The binder covers a helix and the neighboring strand of its target, an AsnC family transcriptional regulator from Rhizobium. The helix presents tyrosines and acidic side chains, while the strand offers backbone groups for hydrogen bonding. The binder is a nanobody, numbered straight along its sequence. All structures and binding effects here are computed, and none has been tested by experiment.

Target sequence: MKPIFVQLQCAPGRTYEVADAIYQTELVSELYSTSGEYDLLLKVYIKDEQDIGIFINDNIAKIPGIVRSLTTLTFQAF

Starting nanobody: DVQLVESGGGLVQPGGSLRLSCAASGDTSRIRNNGWYRQAPGKQRELVATIIIDGTTIYADSVKGRFTISRDNAKNTVYLQMNSLRPEDTAVYYCNALNLGPDGRFKRYWGQGTLVTVSS

This is the structural model for those sequences.
């Protein structure tokens, strides 16, 4: 399994609703409230052979209240 | 940490009413959402109702118009008023709190559950 990071921009007033729905998936390792253009930061472990786009669409993007998402992959630690 | 204790479960006839309570203790000042979930035998746990810190309420379609979630902040207690109960409402009901820690990390806490049985 490998980690990915997902940032979510939520509709006004819906951030805590989205956070609850994210936890209901039981897929998130860590969830943070953030400032700036995005409201939430997720750390998610996915299987090495999993298509990331399909994973996001099936598990994350369908949650009501998400306006946009940004997925960040990591390649190598310093 | 937050501790949650549910009460008010029991046996009720179809069409009856029950009021569930969830008393919170510990570091309750950081709770952002309170909710009720339920799990029937052999099924996945499902959302029943959520109340957000701003007072917004969210209900599952199956309970809309019959169940009401409310919160008494002075008592650190969340309620679920369940009216017009049906046999399919039979489940263990769990209260839940979503806490936002000072480091910005969300954490989720669960109660032990209270059994609601609606029998014909």
């Amino acid at each position: 399994m490998k980690p990915i990071f997902v940032q979510l921009q939520c509709a006004p007033g819906r951030t805590y609703e989205v956070a609850d729905a994210i936890y209901q998936t039981e897929l998130v390792s860590e969830l943070y409230s953030t400032s700036g253009e995005y409201d939430l930061l997720l750390k998610v472990y996915i299987k090495d052979e999993q298509d990331i786009g399909i994973f996001i669409n099936d598990n994350i993007a369908k949650i009501p209240g998400i306006v946009r998402s940004l997925t960040t992959l990591t390649f190598q630690a310093f | 940490d937050v501790q949650l204790v549910e009460s008010g479960g029991g046996l009720v006839q179809p069409g009856g009413s029950l009021r569930l309570s969830c008393a919170a203790s510990g570091d309750t000042s950081r709770i952002r959402n309170n909710g009720w979930y339920r799990q029937a035998p052999g099924k996945q746990r499902e959302l029943v109702a959520t109340i957000i810190i701003d007072g917004t309420t969210i209900y599952a379609d199956s309970v809309k118009g019959r169940f009401t979630i409310s919160r008494d902040n002075a008592k650190n207690t969340v309620y679920l008023q369940m009216n017009s109960l049906r046999p399919e409402d039979t489940a263990v009901y769990y209260c839940n709190a979503l806490n936002l820690g000072p480091d910005g990390r969300f954490k989720r806490y669960w109660g032990q559950g209270t059994l609601v049985t609606v029998s014909s």

At the outset, the nanobody's CDR1 and CDR2 gather around target Tyr16 and Glu17, and its framework Tyr37 hydrogen bonds to target Asp20 and Gln24. CDR3 runs from the helix to the strand at target Glu30 to Ser33. Each design is compared with the parent, the best sequence so far. Swapped residues always belong to the binder, and the residues they touch belong to the target.

The first design is R32L+I53L. Arg32 in CDR1 and Ile53 in CDR2 both rest against Tyr16. In this mutant, predicted target binding is greatly diminished. The model finds no dependable placement for the nanobody, so there are no new contacts to read. Either swap could disturb the fit around the tyrosine ring.

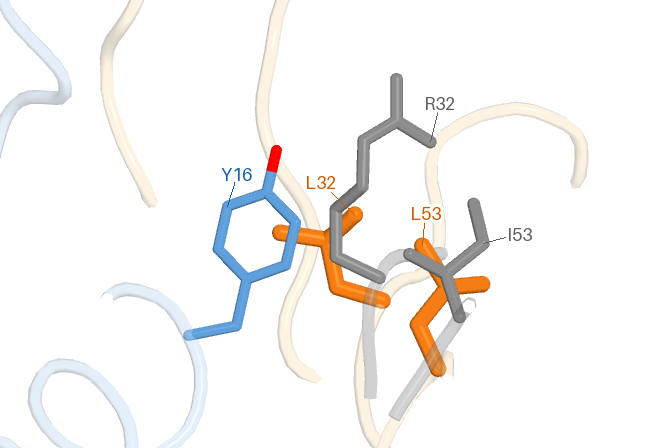
R32L+I53L beside target Tyr16, with old side chains in gray, new ones in orange and target residues in blue. Each close-up shows one of several predicted models, with close polar atoms joined by dashes; the text follows the consensus of the predictions, so the two can differ.

R32S+L98I changes Arg32, against Tyr16, and CDR3 Leu98, which lies on Ala19, Asp20 and Tyr23. The expected effect on affinity is strongly detrimental. The docking becomes uncertain. Serine has much less reach than arginine, and isoleucine branches closer to the backbone than leucine, so both helix contacts may suffer.

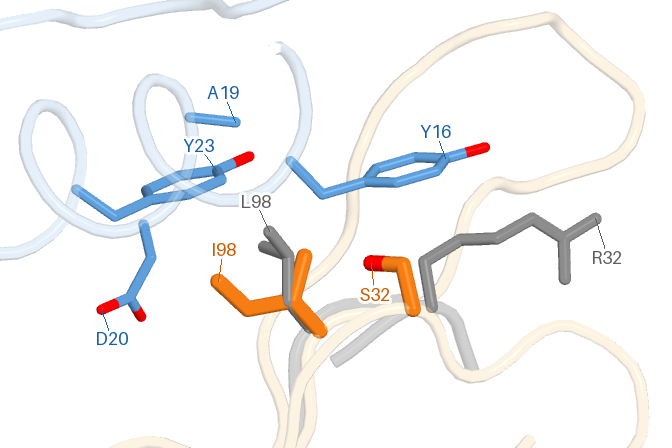
R32S+L98I with target Tyr16, Ala19, Asp20 and Tyr23.

R32K+G104A alters the same Tyr16 contact along with CDR3 Gly104, whose backbone hydrogen bonds to that of Ser33. The computed verdict is essentially unchanged binding, and the parent stays. Lysine still lies against Tyr16 and alanine keeps the backbone bond, although binder Tyr37 loses its bond to Asp20. A long cationic side chain seems an adequate substitute at 32, and a methyl group appears to fit at 104.

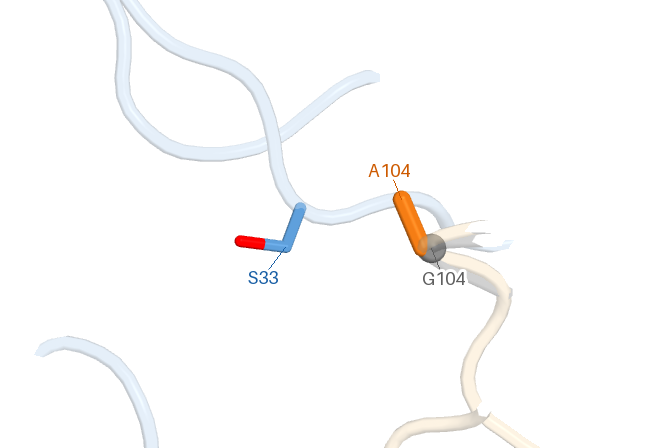
G104A beside target Ser33.

L98V+F106V shortens two CDR3 side chains. Leu98 covers the helix, while Phe106 nestles among Tyr16, Ala19, Tyr23, Leu31, Tyr32, Ser33 and Leu40 and bonds backbone to backbone with Leu31. The pair is predicted to weaken binding severely. No reliable complex emerges, plausibly because two valines leave too much of this largely nonpolar surface uncovered.

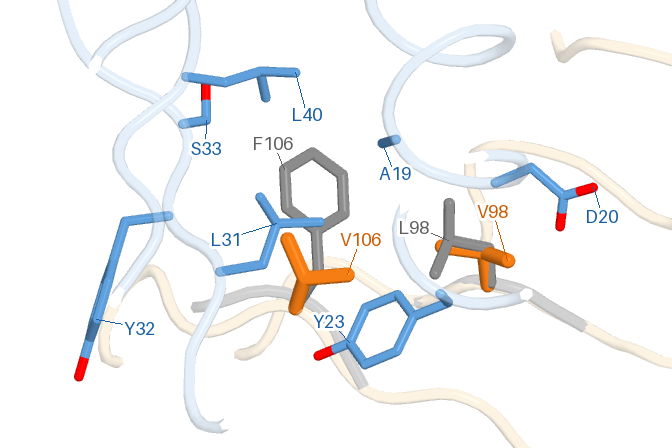
L98V+F106V laid onto the parent's pose, with target Ala19, Tyr23, Leu31 and Leu40 among the residues drawn.

T50E replaces a CDR2 threonine that only grazes Asp20. The predicted affinity is flagged sharply down. The nanobody no longer has a well-defined position on the target. This lone swap brings a longer, negatively charged side chain near an aspartate, so repulsion and crowding are both likely causes.

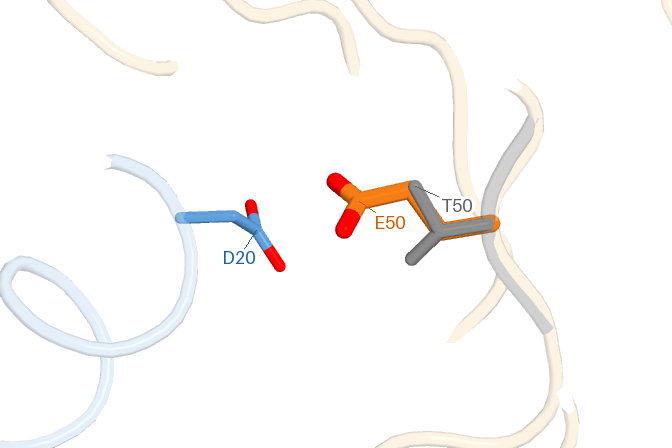
T50E laid onto the parent's pose near target Asp20.

R108G removes a CDR3 arginine that forms a salt bridge with Asp20, leans on Tyr23 and hydrogen bonds to that tyrosine's backbone. This swap is expected to strengthen the complex, and it becomes the parent. Gly108 bonds to Tyr23 through its own backbone, and binder Trp110 now reaches Gln24. The salt bridge appears dispensable; shedding the bulky side chain may let the end of the loop settle against the helix.

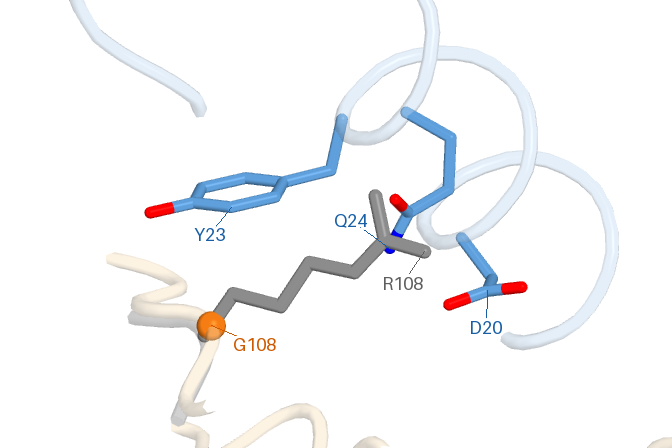
R108G with target Asp20, Tyr23 and Gln24.

G104H+R105W acts along the strand. Gly104 pairs with the Ser33 backbone, and Arg105 lies over Glu30 and Tyr32 while bonding to the Ser29 backbone. The mutant's modeled binding is much diminished. Histidine keeps the backbone bond and adds contact with Ser33; tryptophan still covers Glu30 and Tyr32 but loses the Ser29 bond. Losing that bond and the positive charge near Glu30 may be costly, as may the bulk at 104.

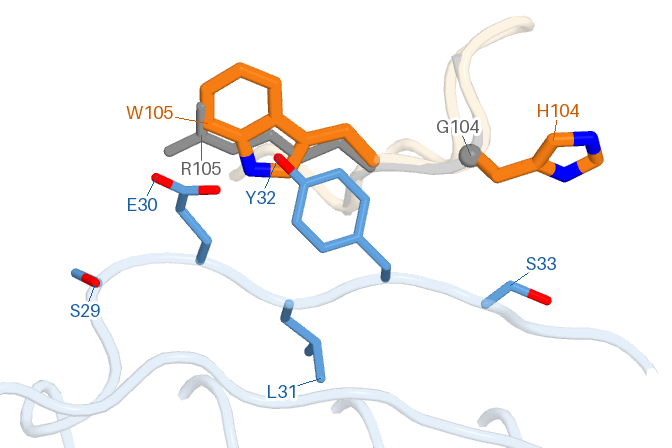
G104H+R105W along target Ser29 to Ser33.

D103L+G104I changes CDR3 Asp103, which just brushes Tyr32, and Gly104, the backbone partner of Ser33. The predicted effect on affinity is heavily detrimental. The model cannot settle on a binding mode. Since alanine is tolerated at 104 while the histidine and isoleucine designs fare badly, the loop may need a small residue there, though each came with a second swap.

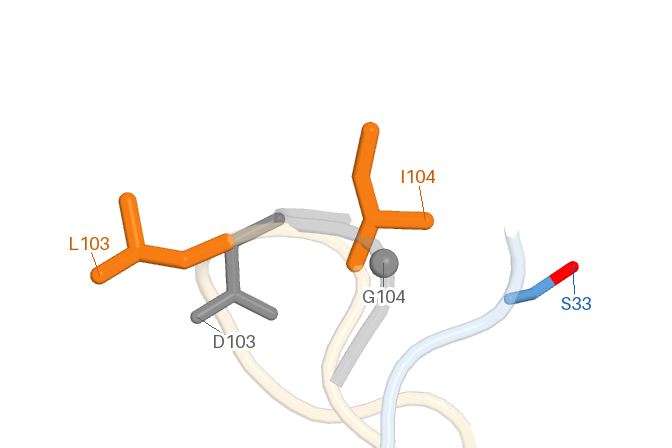
D103L+G104I near target Ser33.

T56S trims a CDR2 residue with no consistent target contact. The modeled verdict is about the same binding, so the swap is not carried forward. Serine also stays clear of the target, which probably explains why the missing methyl group matters so little.

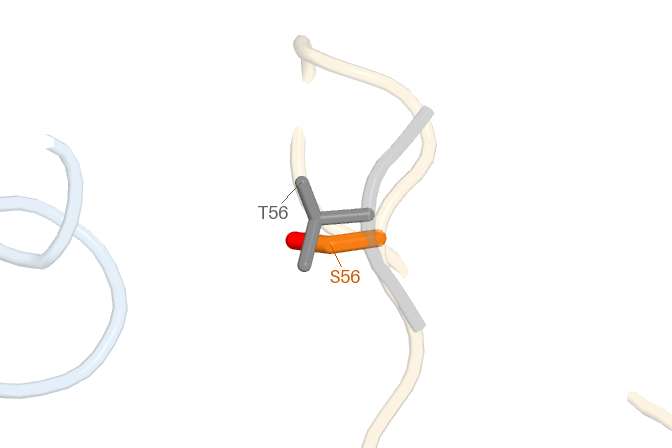
T56S, with no target residue close enough to be drawn.

L100I+D103Y changes CDR3 Leu100, which rests on Ser33, and Asp103, at the fringe of Tyr32. Together they are predicted to weaken binding. Isoleucine only skims Ser33, and the new tyrosine gains no real hold on Tyr32. Leucine's shape may suit this spot better, with the added ring offering nothing in compensation.

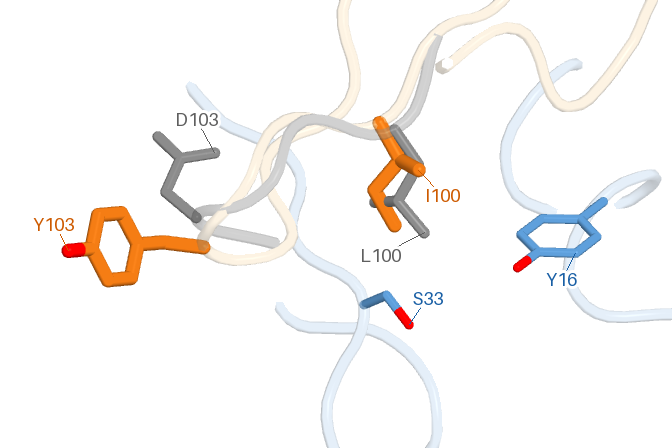
L100I+D103Y with target Tyr16 and Ser33.

R32S+R105L replaces two arginines, one against Tyr16 and the other contacting Ser29, Glu30 and Tyr32. The flag on computed affinity points down. Serine still touches Tyr16, but binder Ile53 loses its contact with that ring. Leucine covers Glu30 and Tyr32 without bonding to Ser29, as tryptophan did, suggesting that nonpolar cover is only part of what Arg105 provides.

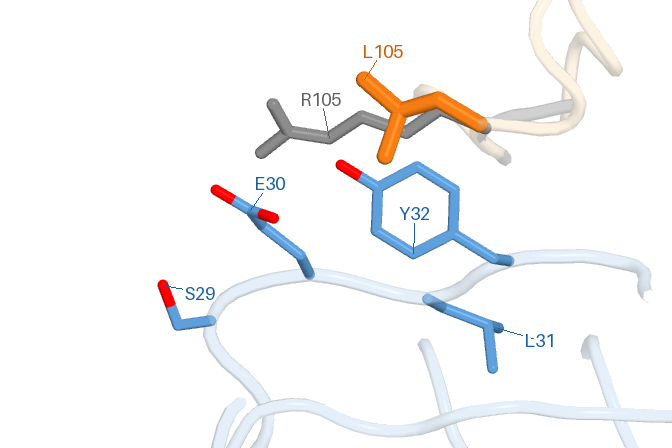
R105L beside target Ser29, Glu30, Leu31 and Tyr32.

R32Y+I58M swaps Arg32, on Tyr16, and CDR2 Ile58, on Glu17. The complex is expected to be far weaker. Its geometry is too uncertain to show which swap is responsible. One possibility is that a rigid ring cannot lie along Tyr16 as flexible arginine or lysine can.

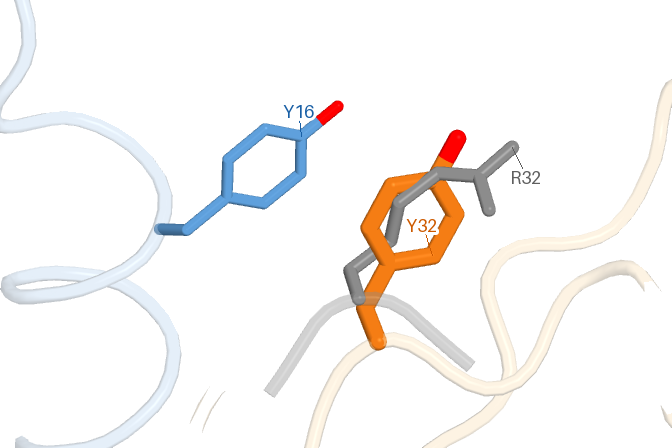
R32Y next to target Tyr16.

N33R+I52L changes CDR1 Asn33, which touches Tyr16 and hydrogen bonds to its backbone, and CDR2 Ile52, which sits against Tyr16 and Glu17. Predicted binding is diminished in this mutant. Arg33 forms a salt bridge with Asp20 but gives up Tyr16, and Leu52 makes only glancing contact with Tyr16 and Glu17. The new charge pair apparently fails to repay the looser fit on this end of the helix.

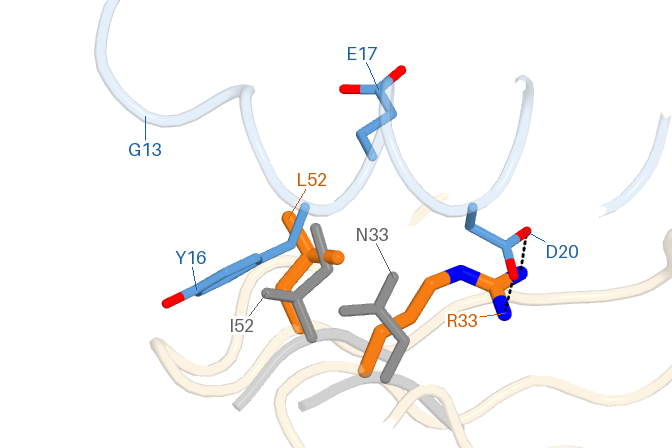
N33R+I52L with target Gly13, Tyr16, Glu17 and Asp20.

R32M+F106S changes Arg32, beside Tyr16, and Phe106, which bridges the helix and strand at Ala19, Leu31, Leu40 and their neighbors. The computed effect on affinity is severely detrimental. No trustworthy arrangement of the two chains results. A small polar serine would leave the phenylalanine's pocket mostly empty, although the loss of charge at 32 may contribute.

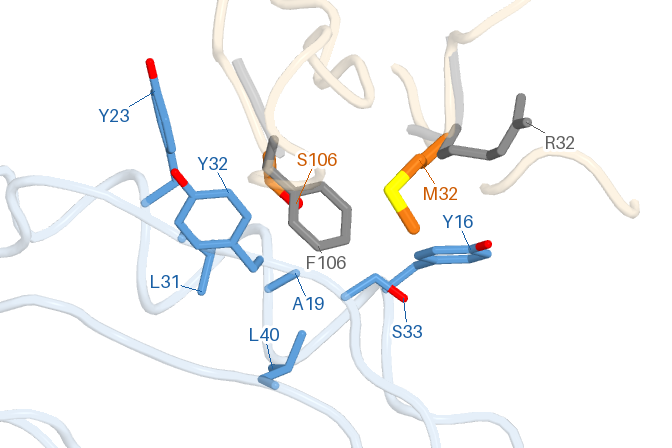
R32M+F106S laid onto the parent's pose, with target Tyr16, Ala19, Leu31 and Leu40 among the residues drawn.

I52N+L98I alters Ile52, on Tyr16 and Glu17, and Leu98, on Ala19, Asp20 and Tyr23. The predicted verdict is reduced binding. Asn52 merely brushes Gly13, and Ile98 keeps Asp20 and Tyr23 but misses Ala19. Elsewhere, binder Asn33 loses its bond to the Tyr16 backbone, while binder Asn96 gains one to Asp20. Thinner coverage of the helix probably outweighs that gain.

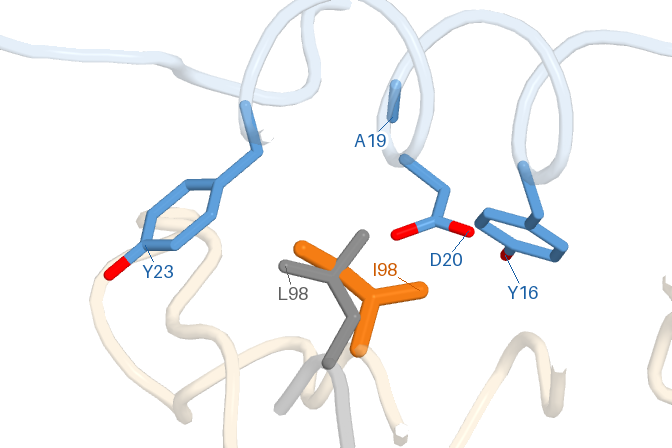
L98I against target Tyr16, Ala19, Asp20 and Tyr23.

N33L+I52T changes Asn33, bonded to the Tyr16 backbone, and Ile52, against Tyr16 and Glu17. The pair is predicted to improve binding and becomes the parent. Leu33 gives up the hydrogen bond but lies against both Tyr16 and Asp20, Thr52 touches Tyr16 only lightly, and binder Asn96 bonds to Asp20. Nonpolar contact from 33, perhaps accommodated by the smaller residue at 52, may suit the helix better, but neither swap is tested alone.

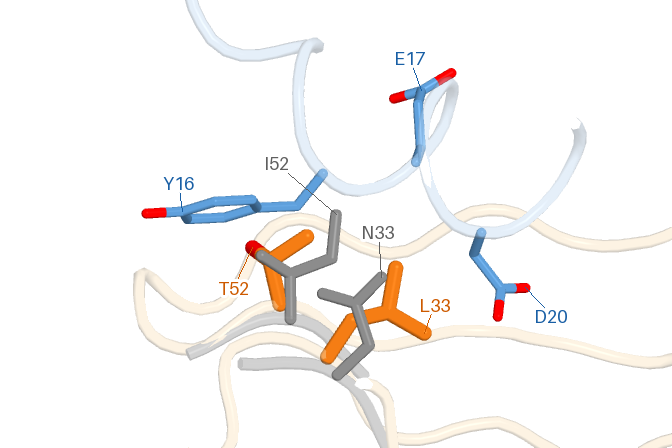
N33L+I52T with target Tyr16, Glu17 and Asp20.

L33V+K107R changes Leu33, on Tyr16 and Asp20, and CDR3 Lys107, which hardly reaches Tyr23. Modeled affinity is flagged up, making this the new parent. Valine keeps both helix contacts, and Arg107 remains peripheral. Binder Arg32 now hydrogen bonds to Tyr16, binder Thr52 meets Glu17, and binder Asn96 moves its bond from Asp20 to Gln24. The compact valine may let its neighbors seat more closely, though the credit belongs to the pair.

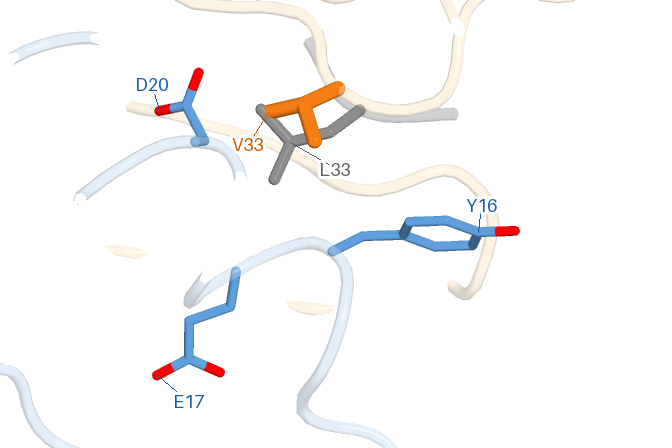
L33V with target Tyr16, Glu17 and Asp20.

D103F+F106L swaps Asp103, at the edge of Tyr32, and Phe106, lodged between helix and strand. This is expected to weaken the complex greatly. Leu106 keeps the Leu31 backbone bond and touches Leu31 and Ser33, but loses Tyr16, Ala19, Tyr32 and Leu40. Phe103 stays marginal, binder Leu100 leaves Ser33, and binder Tyr37 gains a bond to Gln24. Leucine seems too small to span the pocket, even with the backbone pairing intact.

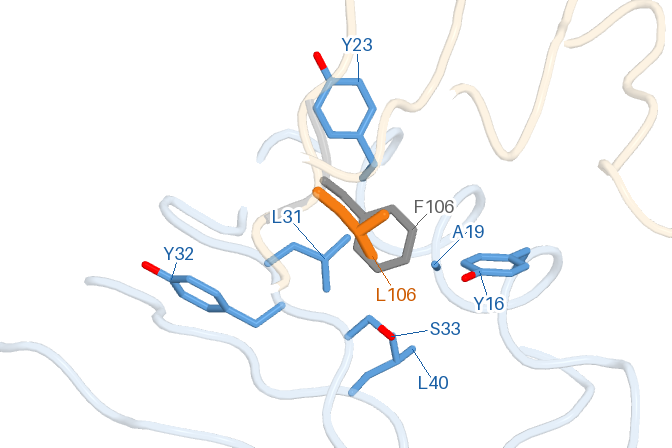
F106L among target Tyr16, Ala19, Tyr23, Leu31, Tyr32, Ser33 and Leu40.

L100D+F106L changes Leu100, on Ser33, and again the pocket-filling Phe106. The mutant's predicted binding is drastically diminished. The nanobody docks differently: Asp100 has no lasting contact, and Leu106 touches the target's Ile52 and pairs with its Thr71 backbone. Weakening two nonpolar CDR3 contacts together probably leaves too little to hold the original placement.

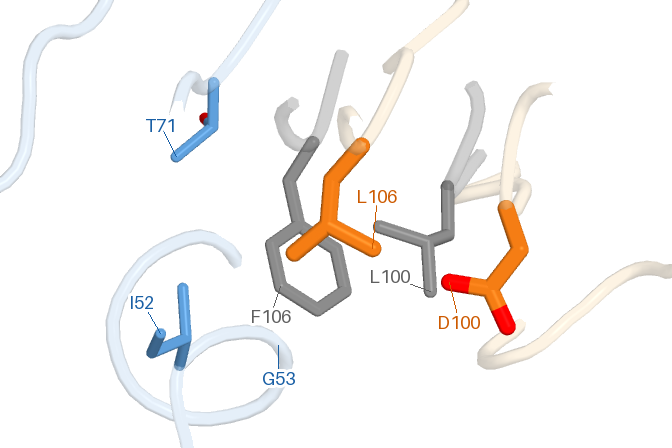
L100D+F106L with target Ile52, Gly53 and Thr71, the parent laid onto the variant's pose.

The best design overall is the L33V+K107R parent, which differs from the start by N33V+I52T+K107R+R108G. It is predicted to bind far better than the starting nanobody, and its interface is modeled with confidence, including a salt bridge from framework Arg45 to target Glu26.

Final nanobody: DVQLVESGGGLVQPGGSLRLSCAASGDTSRIRVNGWYRQAPGKQRELVATITIDGTTIYADSVKGRFTISRDNAKNTVYLQMNSLRPEDTAVYYCNALNLGPDGRFRGYWGQGTLVTVSS

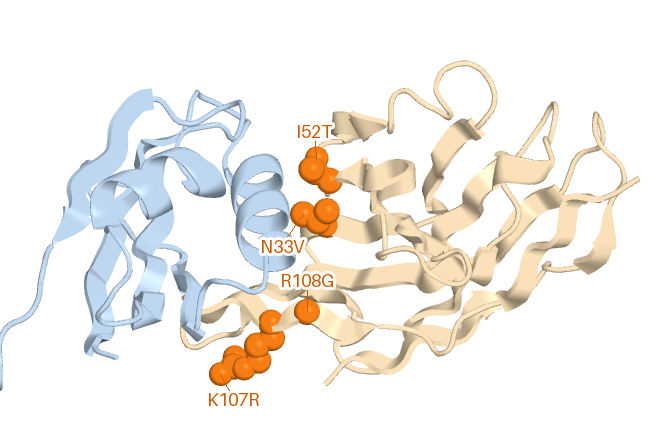
The whole final complex, with the target pale blue, the binder pale orange and side chains that differ from the start as orange spheres.

The predictions favor a binder that fills the pocket between helix and strand with an aromatic ring, as Phe106 does, and pairs its backbone with target Leu31 and Ser33. Along the strand, they favor leucine at binder position 100, a small residue at 104 and arginine at 105, which bonds to target Ser29 and covers Glu30 and Tyr32.

On the helix, they favor leucine at binder position 98 and a long cationic side chain at 32. Compact valine at 33 and threonine at 52, supported by Ile53 and Ile58, cover target Tyr16, Glu17 and Asp20. Binder Tyr37 and Asn96 supply hydrogen bonds to target Asp20 and Gln24, and glycine is preferred to arginine at 108.

The modeled results argue against an acidic residue at binder position 50, bulk at 104 and smaller side chains at 106, and they give no reason to pursue a salt bridge to target Asp20 at the expense of close fit. Only the preferences at 50 and 108 rest on single swaps; the others are inferred from paired swaps and modeled contacts.